# Side-chain changes in a nanobody against soluble cytochrome b562

The target was soluble cytochrome b562 from Enterobacterales.

Target sequence: MKKTLKVLAALTLLGASSWAMAAELADDMDTLAANYKIVLKTDSTDTFKQSLQNMRAAAMDAQKGTPPKLESKAPDSPEMKEFRQGLATLIGQIDQSMALANQGKLEDARKVAEGFKQTRDANHKKFR

Starting nanobody, numbered sequentially and not by an antibody scheme: DVQLVESGGGLVQPGGSLRLSCVASGFTISYYRTGWVRQAPGKGLEWVSEIYKLGITFYADSVKGRFAISRDNAKNTLYLQMNRLKPEDTAVYYCARGELFTDEIAYAGQGTQVTVSS

Modelled complex:
């Protein structure tokens, strides 16, 4: 996987603000992945809900970012809209899971959360 | 070129300790999710531990409380401190790096042998 470094070099040629946005998206994806692992494993409803909140905030922030593969596309392009829609779908699933957790239905909430993986993987595959 | 070079393995008695090192080159270790996997004789790969880009750590249940993952960003090096070693920990240990924007492991080193024997 050596092509990633070439994309990062192109970002530095385009300006510091482009680099800062790419770094923030990487942090958001790291936050999503780490908290998702907690959501799938924890027996604590409080921890489950806190990790869902962390995921939701990261997904909301990620909607402001631009994946490296789409850096040449306009913000209103079909590709960028699809990227943001994938994150919006994930946010909706997070909200469904949170609602169940707030009702004390941790097992049901986790079953909804298991579906996040498919949504995330579909979005990553398209825009990596 | 991305390279991961493991070291620090060896022969140790049950109850003993070892510290594995993994020196990374071609990338900055703190920008990626990294971790350790192992392969016992005649078995498949088993995930052991990982540290996420922002520092959150995870462990397999079989090693939790005995192993500690860490990194030294100045040396671009990942560590696995292994304490209270058991014969079941005998394996080749591989350092691994995840890819940006995915949860997949994309690179691994050549491995270092850990043998726990009385």
């Amino acid at each position: 996987m050596k092509k990633t470094l070439k994309v990062l070099a192109a970002l530095t040629l385009l300006g510091a603000s482009s680099w800062a946005m790419a770094a923030e998206l990487a942090d958001d994806m790291d936050t999503l992945a780490a908290n998702y692992k907690i959501v799938l494993k924890t027996d604590s409803t409080d921890t489950f809900k806190q990790s869902l909140q962390n995921m939701r905030a990261a997904a909301m922030d990620a909607q402001k970012g631009t994946p490296p593969k789409l850096e040449s596309k306009a913000p209103d392009s079909p590709e960028m809209k699809e990227f943001r829609q994938g994150l919006a779908t994930l946010i909706g699933q997070i909200d469904q899971s949170m609602a169940l957790a707030n009702q004390g239905k941790l097992e049901d909430a986790r079953k909804v959360a298991e579906g996040f993986k498919q949504t995330r993987d579909a979005n990553h595959k398209k825009f990596r | 070129d991305v390279q991961l070079v493991e070291s620090g393995g060896g022969l140790v008695q049950p109850g003993g300790s070892l510290r594995l090192s993994c020196v990374a080159s071609g990338f900055t270790i703190s920008y990626y999710r990294t971790g350790w996997v192992r392969q016992a004789p005649g078995k498949g790969l088993e995930w052991v531990s990982e540290i996420y880009k922002l520092g959150i750590t995870f462990y397999a249940d079989s090693v939790k409380g005995r192993f500690a993952i860490s990194r030294d960003n100045a040396k671009n090096t990942l560590y696995l401190q292994m304490n209270r070693l058991k014969p079941e920990d005998t394996a080749v240990y591989y350092c691994a790096r995840g890819e940006l924007f995915t949860d997949e492991i994309a690179y691994a080193g050549q491995g270092t042998q850990v043998t726990v024997s009385s």

All structures and binding outcomes described here were computed, and none was measured.

(1) The first variant combined Tyr31Asn and Tyr52Phe. Binder Tyr31 had no lasting contact with the target, while Tyr52 lay against target Asp30, Ala33 and Ala34. The variant was predicted to bind more tightly and became the incumbent. The pose shifted, and Phe52 kept the old contacts and added target Lys37; Asn31 stayed free. A ring without a hydroxyl may sit better on the two alanines, although neither change was tested alone.

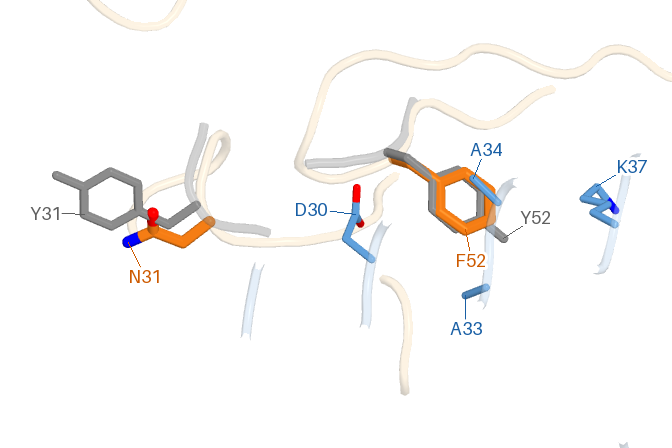
Tyr52Phe and Tyr31Asn, with old side chains in gray, new ones in orange, and target Asp30, Ala33, Ala34 and Lys37 in blue. In every panel, a dashed line is a polar contact in that particular model; a bond that most other predictions lack is treated as absent in the text.

(2) Phe58Asp replaced a binder ring that rested on target Ala34, Lys37 and Ile38. The change was expected to hurt badly and was dropped. No reliable pose emerged. A short, charged side chain probably could not replace the fit of a phenyl ring against alanine, isoleucine and the hydrocarbon stem of lysine.

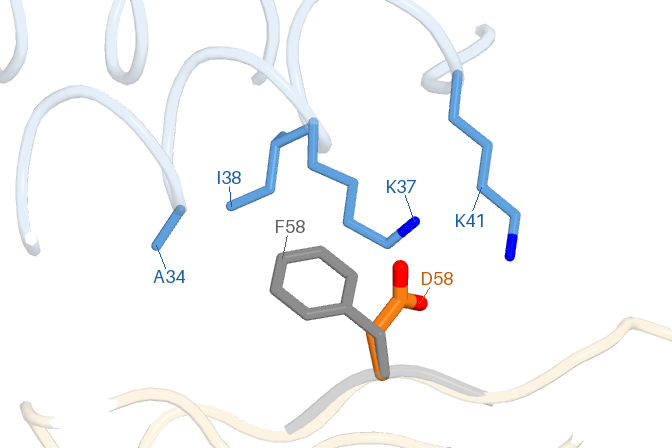
Phe58Asp, overlaid on the incumbent's pose, with target Ala34, Lys37, Ile38 and Lys41.

(3) Phe52Tyr and Phe58Tyr added a hydroxyl to each of two binder rings, which between them covered target Asp30, Ala33, Ala34, Lys37 and Ile38. This variant was predicted to bind far more weakly, so the incumbent stood. It could not be placed on the target with confidence. Burying a hydroxyl without a hydrogen-bond partner is costly, which may have mattered at either position.

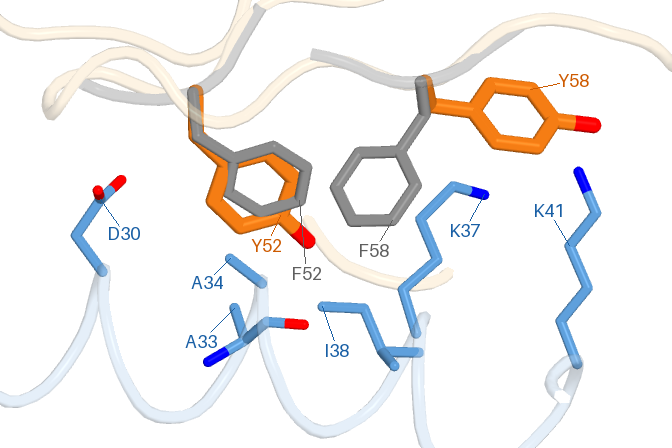
Phe52Tyr and Phe58Tyr, overlaid on the incumbent's pose, with target Asp30, Ala33, Ala34, Lys37, Ile38 and Lys41.

(4) Ser30Arg and Leu100Gly altered two binder residues that had no consistent contact with the target. Together they were expected to help, and both were carried forward. Arg30 remained unengaged, and Gly100 only grazed target Met29 and Ala33. Nearby, however, binder Phe101 gained contact with target Ala33 and Tyr36, and binder Thr102 with target His124. The small, flexible glycine may have let this loop settle closer, though its effect was not separated from that of Arg30.

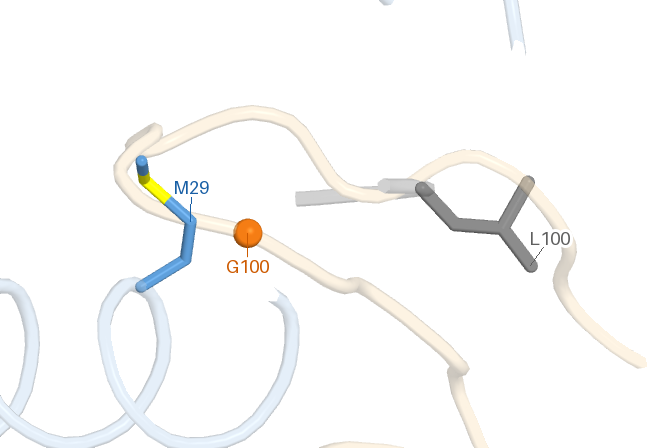
Leu100Gly beside target Met29, with the earlier binder overlaid on the new pose.

(5) Ile56Val shortened a binder side chain that touched target Ala34. Predicted binding was essentially unchanged, and the incumbent kept Ile56. Val56 made no persistent contact, suggesting that the isoleucine's contact with Ala34 had contributed little.

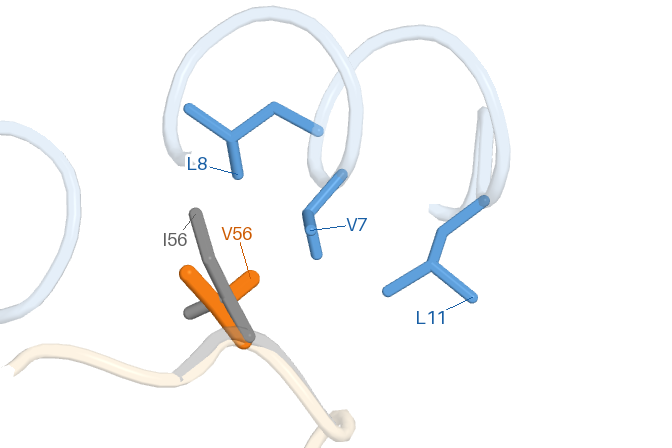
Ile56Val, with the earlier binder overlaid on the new pose and target Val7, Leu8 and Leu11 drawn.

(6) Lys53Arg was paired with Phe58Tyr. Binder Lys53 formed a salt bridge with target Asp27 and met target Asp30 through packing and a backbone hydrogen bond; binder Phe58 covered target Ala34, Lys37 and Ile38. Much weaker binding was predicted, and neither change was kept. The variant had no dependable pose. Arginine preserved the charge, so its bulkier tip or the new hydroxyl at position 58 was a likelier cause.

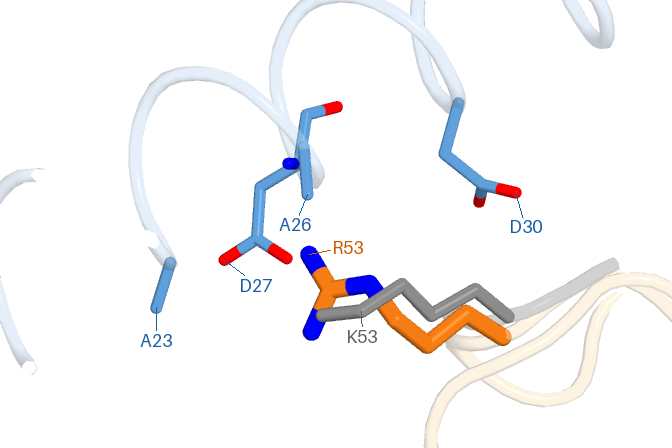
Lys53Arg, overlaid on the incumbent's pose, with target Ala23, Ala26, Asp27 and Asp30.

(7) Leu54Ile and Thr102Arg came next. Binder Leu54 leaned on target Asp27 and made a backbone hydrogen bond to Asp30, while binder Thr102 touched target His124. The pair was expected to hurt and was set aside. Ile54 kept the hydrogen bond but lost Asp27, and a salt bridge between binder Asp61 and target Lys41 disappeared. Arg102 still lay against His124 and added a hydrogen bond to it, which apparently did not offset those losses.

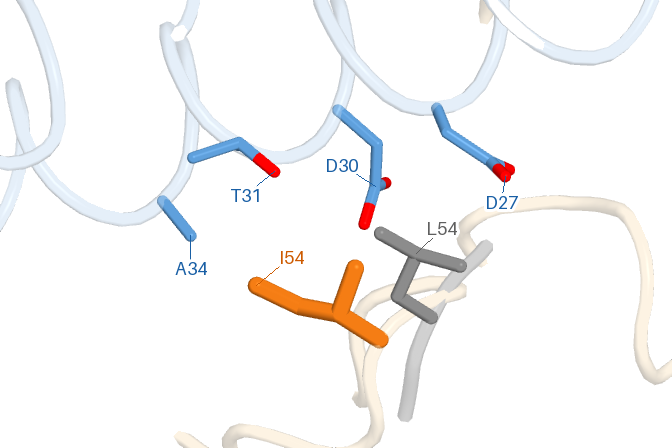
Leu54Ile with target Asp27, Asp30, Thr31 and Ala34.

(8) Lys53Arg and Phe58Trp enlarged both the binder lysine that held target Asp27 and Asp30 and the ring over target Ala34, Lys37 and Ile38. The variant was predicted to bind much more weakly than the incumbent, which was retained. Its placement was too uncertain to assign contacts. Tryptophan may have been too large for the site, but a cost from Arg53 could not be excluded.

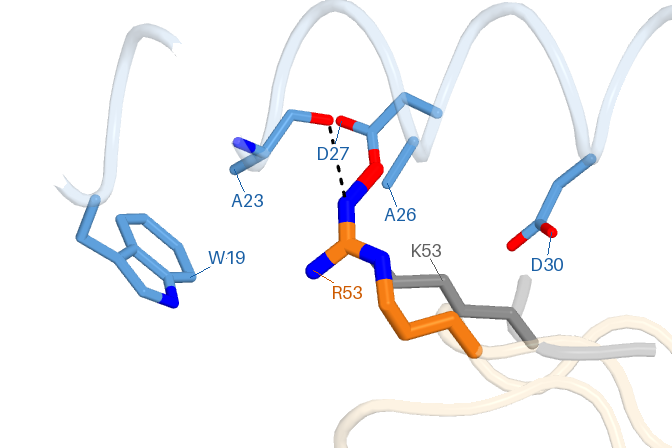
Lys53Arg with target Trp19, Ala23, Ala26, Asp27 and Asp30.

(9) Ile56Met put a longer, unbranched side chain where the binder had touched only target Ala34. The resulting design was predicted to bind more tightly and took over as incumbent. Met56 kept Ala34 and also reached target Ile38. Its length and flexibility probably let it cover nonpolar surface that neither isoleucine nor valine reached.

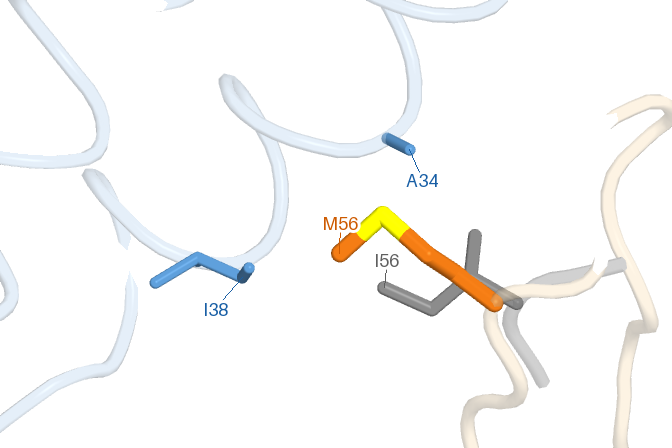
Ile56Met with target Ala34 and Ile38.

(10) Asp103Asn and Glu104Arg neutralized one binder charge and reversed its neighbor. Asp103 had formed salt bridges with target Lys117 and Arg120, and Glu104 with target Arg128. The changes were expected to hurt severely and were discarded. No trustworthy pose was obtained. This basic part of the target probably favored acidic partners and would have repelled an arginine, though the share of each change was unknown.

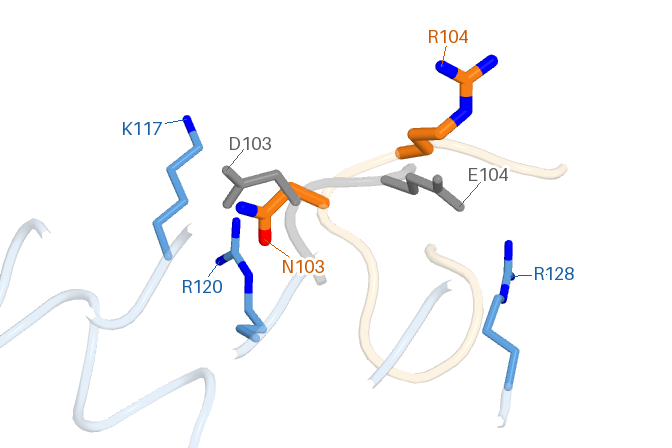
Asp103Asn and Glu104Arg, overlaid on the incumbent's pose, with target Lys117, Arg120 and Arg128.

(11) Leu54Phe introduced a ring where the binder's leucine lay against target Asp27 and made a backbone hydrogen bond to Asp30. Predicted binding fell sharply, and Leu54 stayed. Phe54 still touched Asp27, but the hydrogen bond was gone and binder Lys53 no longer packed against Asp30. The larger side chain may have displaced this loop from its close fit to the helix.

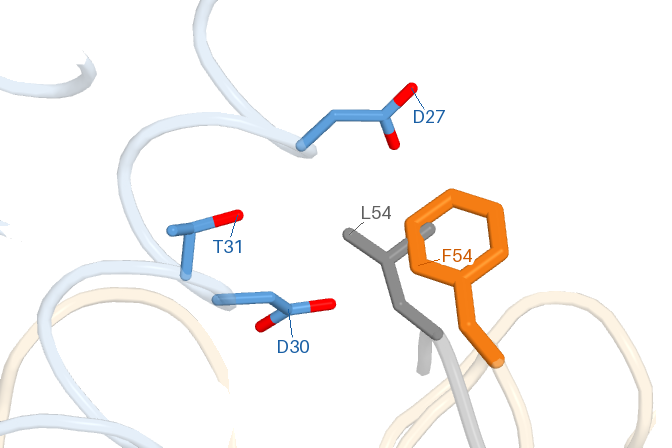
Leu54Phe with target Asp27, Asp30 and Thr31.

(12) Phe58Tyr was tested alone, at the binder ring covering target Ala34, Lys37 and Ile38. The variant was predicted to bind far more weakly and was not adopted. It gave no convincing pose. The added hydroxyl was therefore enough to cause a large predicted loss, perhaps because it lacked room or a polar partner. It could also have accounted for variants 3 and 6, leaving the effects of their other changes unresolved.

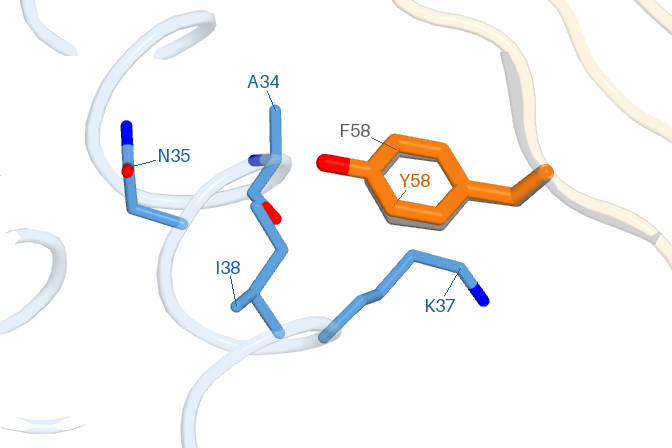
Phe58Tyr, overlaid on the incumbent's pose, with target Ala34, Asn35, Lys37 and Ile38.

(13) Phe101Tyr modified the binder ring that sat among target Met29, Leu32, Ala33, Tyr36 and Arg120. This change was expected to hurt greatly, and the incumbent remained. Tyr101 retained only Met29 and Arg120, and binder Trp47 lost contact with target Lys37. The largely nonpolar site probably accommodated the hydroxyl poorly, with effects elsewhere in the interface.

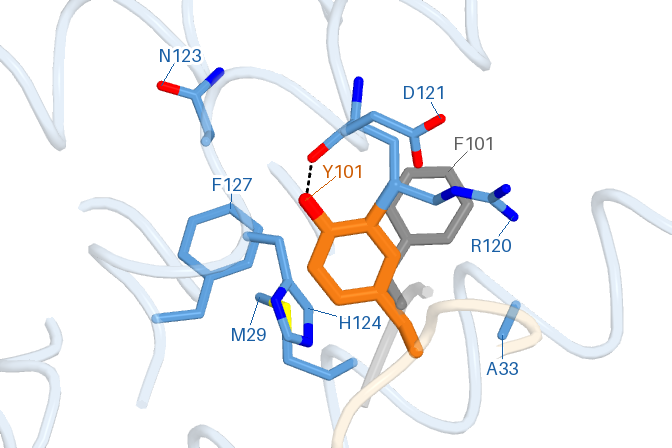
Phe101Tyr, with the earlier binder overlaid on the new pose, among target residues including Met29, Ala33, Arg120 and His124.

(14) Arg33Phe was combined with Phe101Tyr. Binder Arg33 only brushed target Asp30 and Ala33, whereas Phe101 occupied the site formed by target Met29, Leu32, Ala33, Tyr36 and Arg120. The combination was predicted to bind more weakly and was rejected. Phe33 found no stable contact, Tyr101 touched only target Arg128, and binder Trp47 again lost target Lys37. Tyrosine again seemed ill suited to the phenylalanine's site, but the contacts did not explain why the loss was smaller than with Phe101Tyr alone.

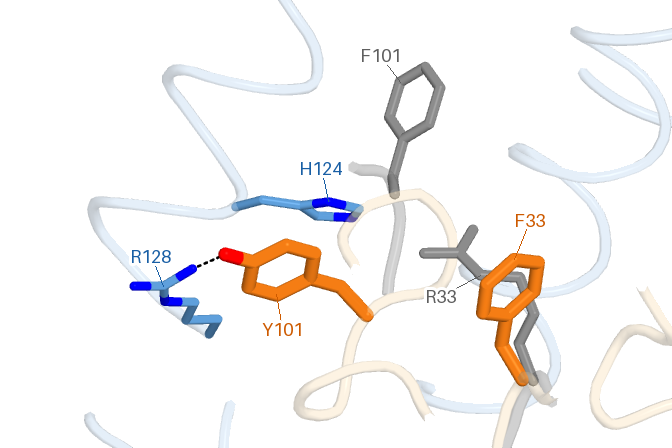
Phe101Tyr and Arg33Phe, with the earlier binder overlaid on the new pose and target His124 and Arg128 drawn.

(15) Leu54Asp and Glu104Arg changed the binder leucine that contacted target Asp27 and Asp30 and the glutamate paired with target Arg128. A large loss of binding was predicted, and the incumbent was kept. Asp54 had no lasting contact, and Arg104 merely skimmed target His124. Binder Lys53 lost its packing and hydrogen bond with target Asp30, and binder Trp47 lost target Lys37, although binder Arg33 gained a salt bridge with Asp30. Both changes put a charge near like charges on the target, so repulsion at either site was plausible.

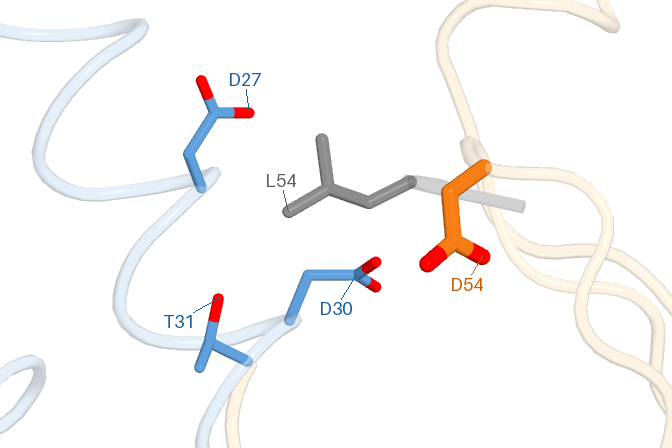
Leu54Asp with target Asp27, Asp30 and Thr31.

The best design overall was variant 9, which carried Ser30Arg, Tyr31Asn, Tyr52Phe, Ile56Met and Leu100Gly. It was predicted to bind far more tightly than the starting nanobody, and its interface was modelled with moderate confidence.

Final sequence: DVQLVESGGGLVQPGGSLRLSCVASGFTIRNYRTGWVRQAPGKGLEWVSEIFKLGMTFYADSVKGRFAISRDNAKNTLYLQMNRLKPEDTAVYYCARGEGFTDEIAYAGQGTQVTVSS

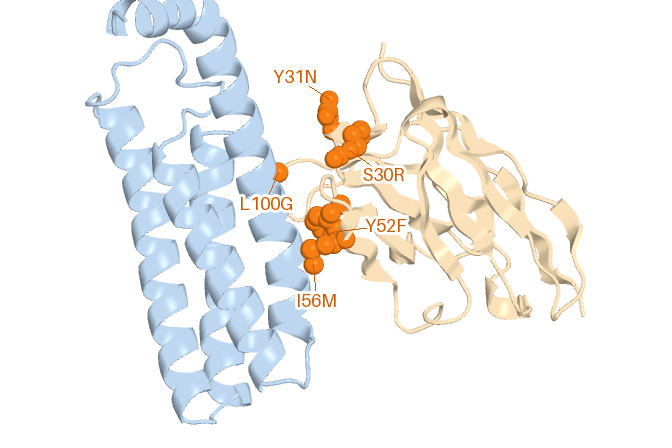
The final complex, with the target in pale blue, the binder in pale orange and the side chains that differ from the start as orange spheres.

The predictions favored a binder that laid nonpolar side chains along the target's helical surface from Met29 to Ile38: phenylalanine at binder positions 52, 58 and 101, and the long, flexible methionine at 56. Glycine at 100, introduced together with Arg30, accompanied broader contact by Phe101. At position 54, leucine was preferred to phenylalanine and preserved the backbone hydrogen bond to target Asp30.

Complementary charges surrounded this patch in the model. Binder Lys53 paired with target Asp27, binder Glu50 and Asp61 with target Lys37 and Lys41, and binder Asp103 and Glu104 with target Lys117, Arg120 and Arg128. The predictions most clearly disfavored tyrosine at binder position 58 or 101, aspartate at 58 and phenylalanine at 54. On the less direct evidence of paired changes, they also argued against tryptophan at 58, an acid at 54, and giving up the negative charges at 103 and 104.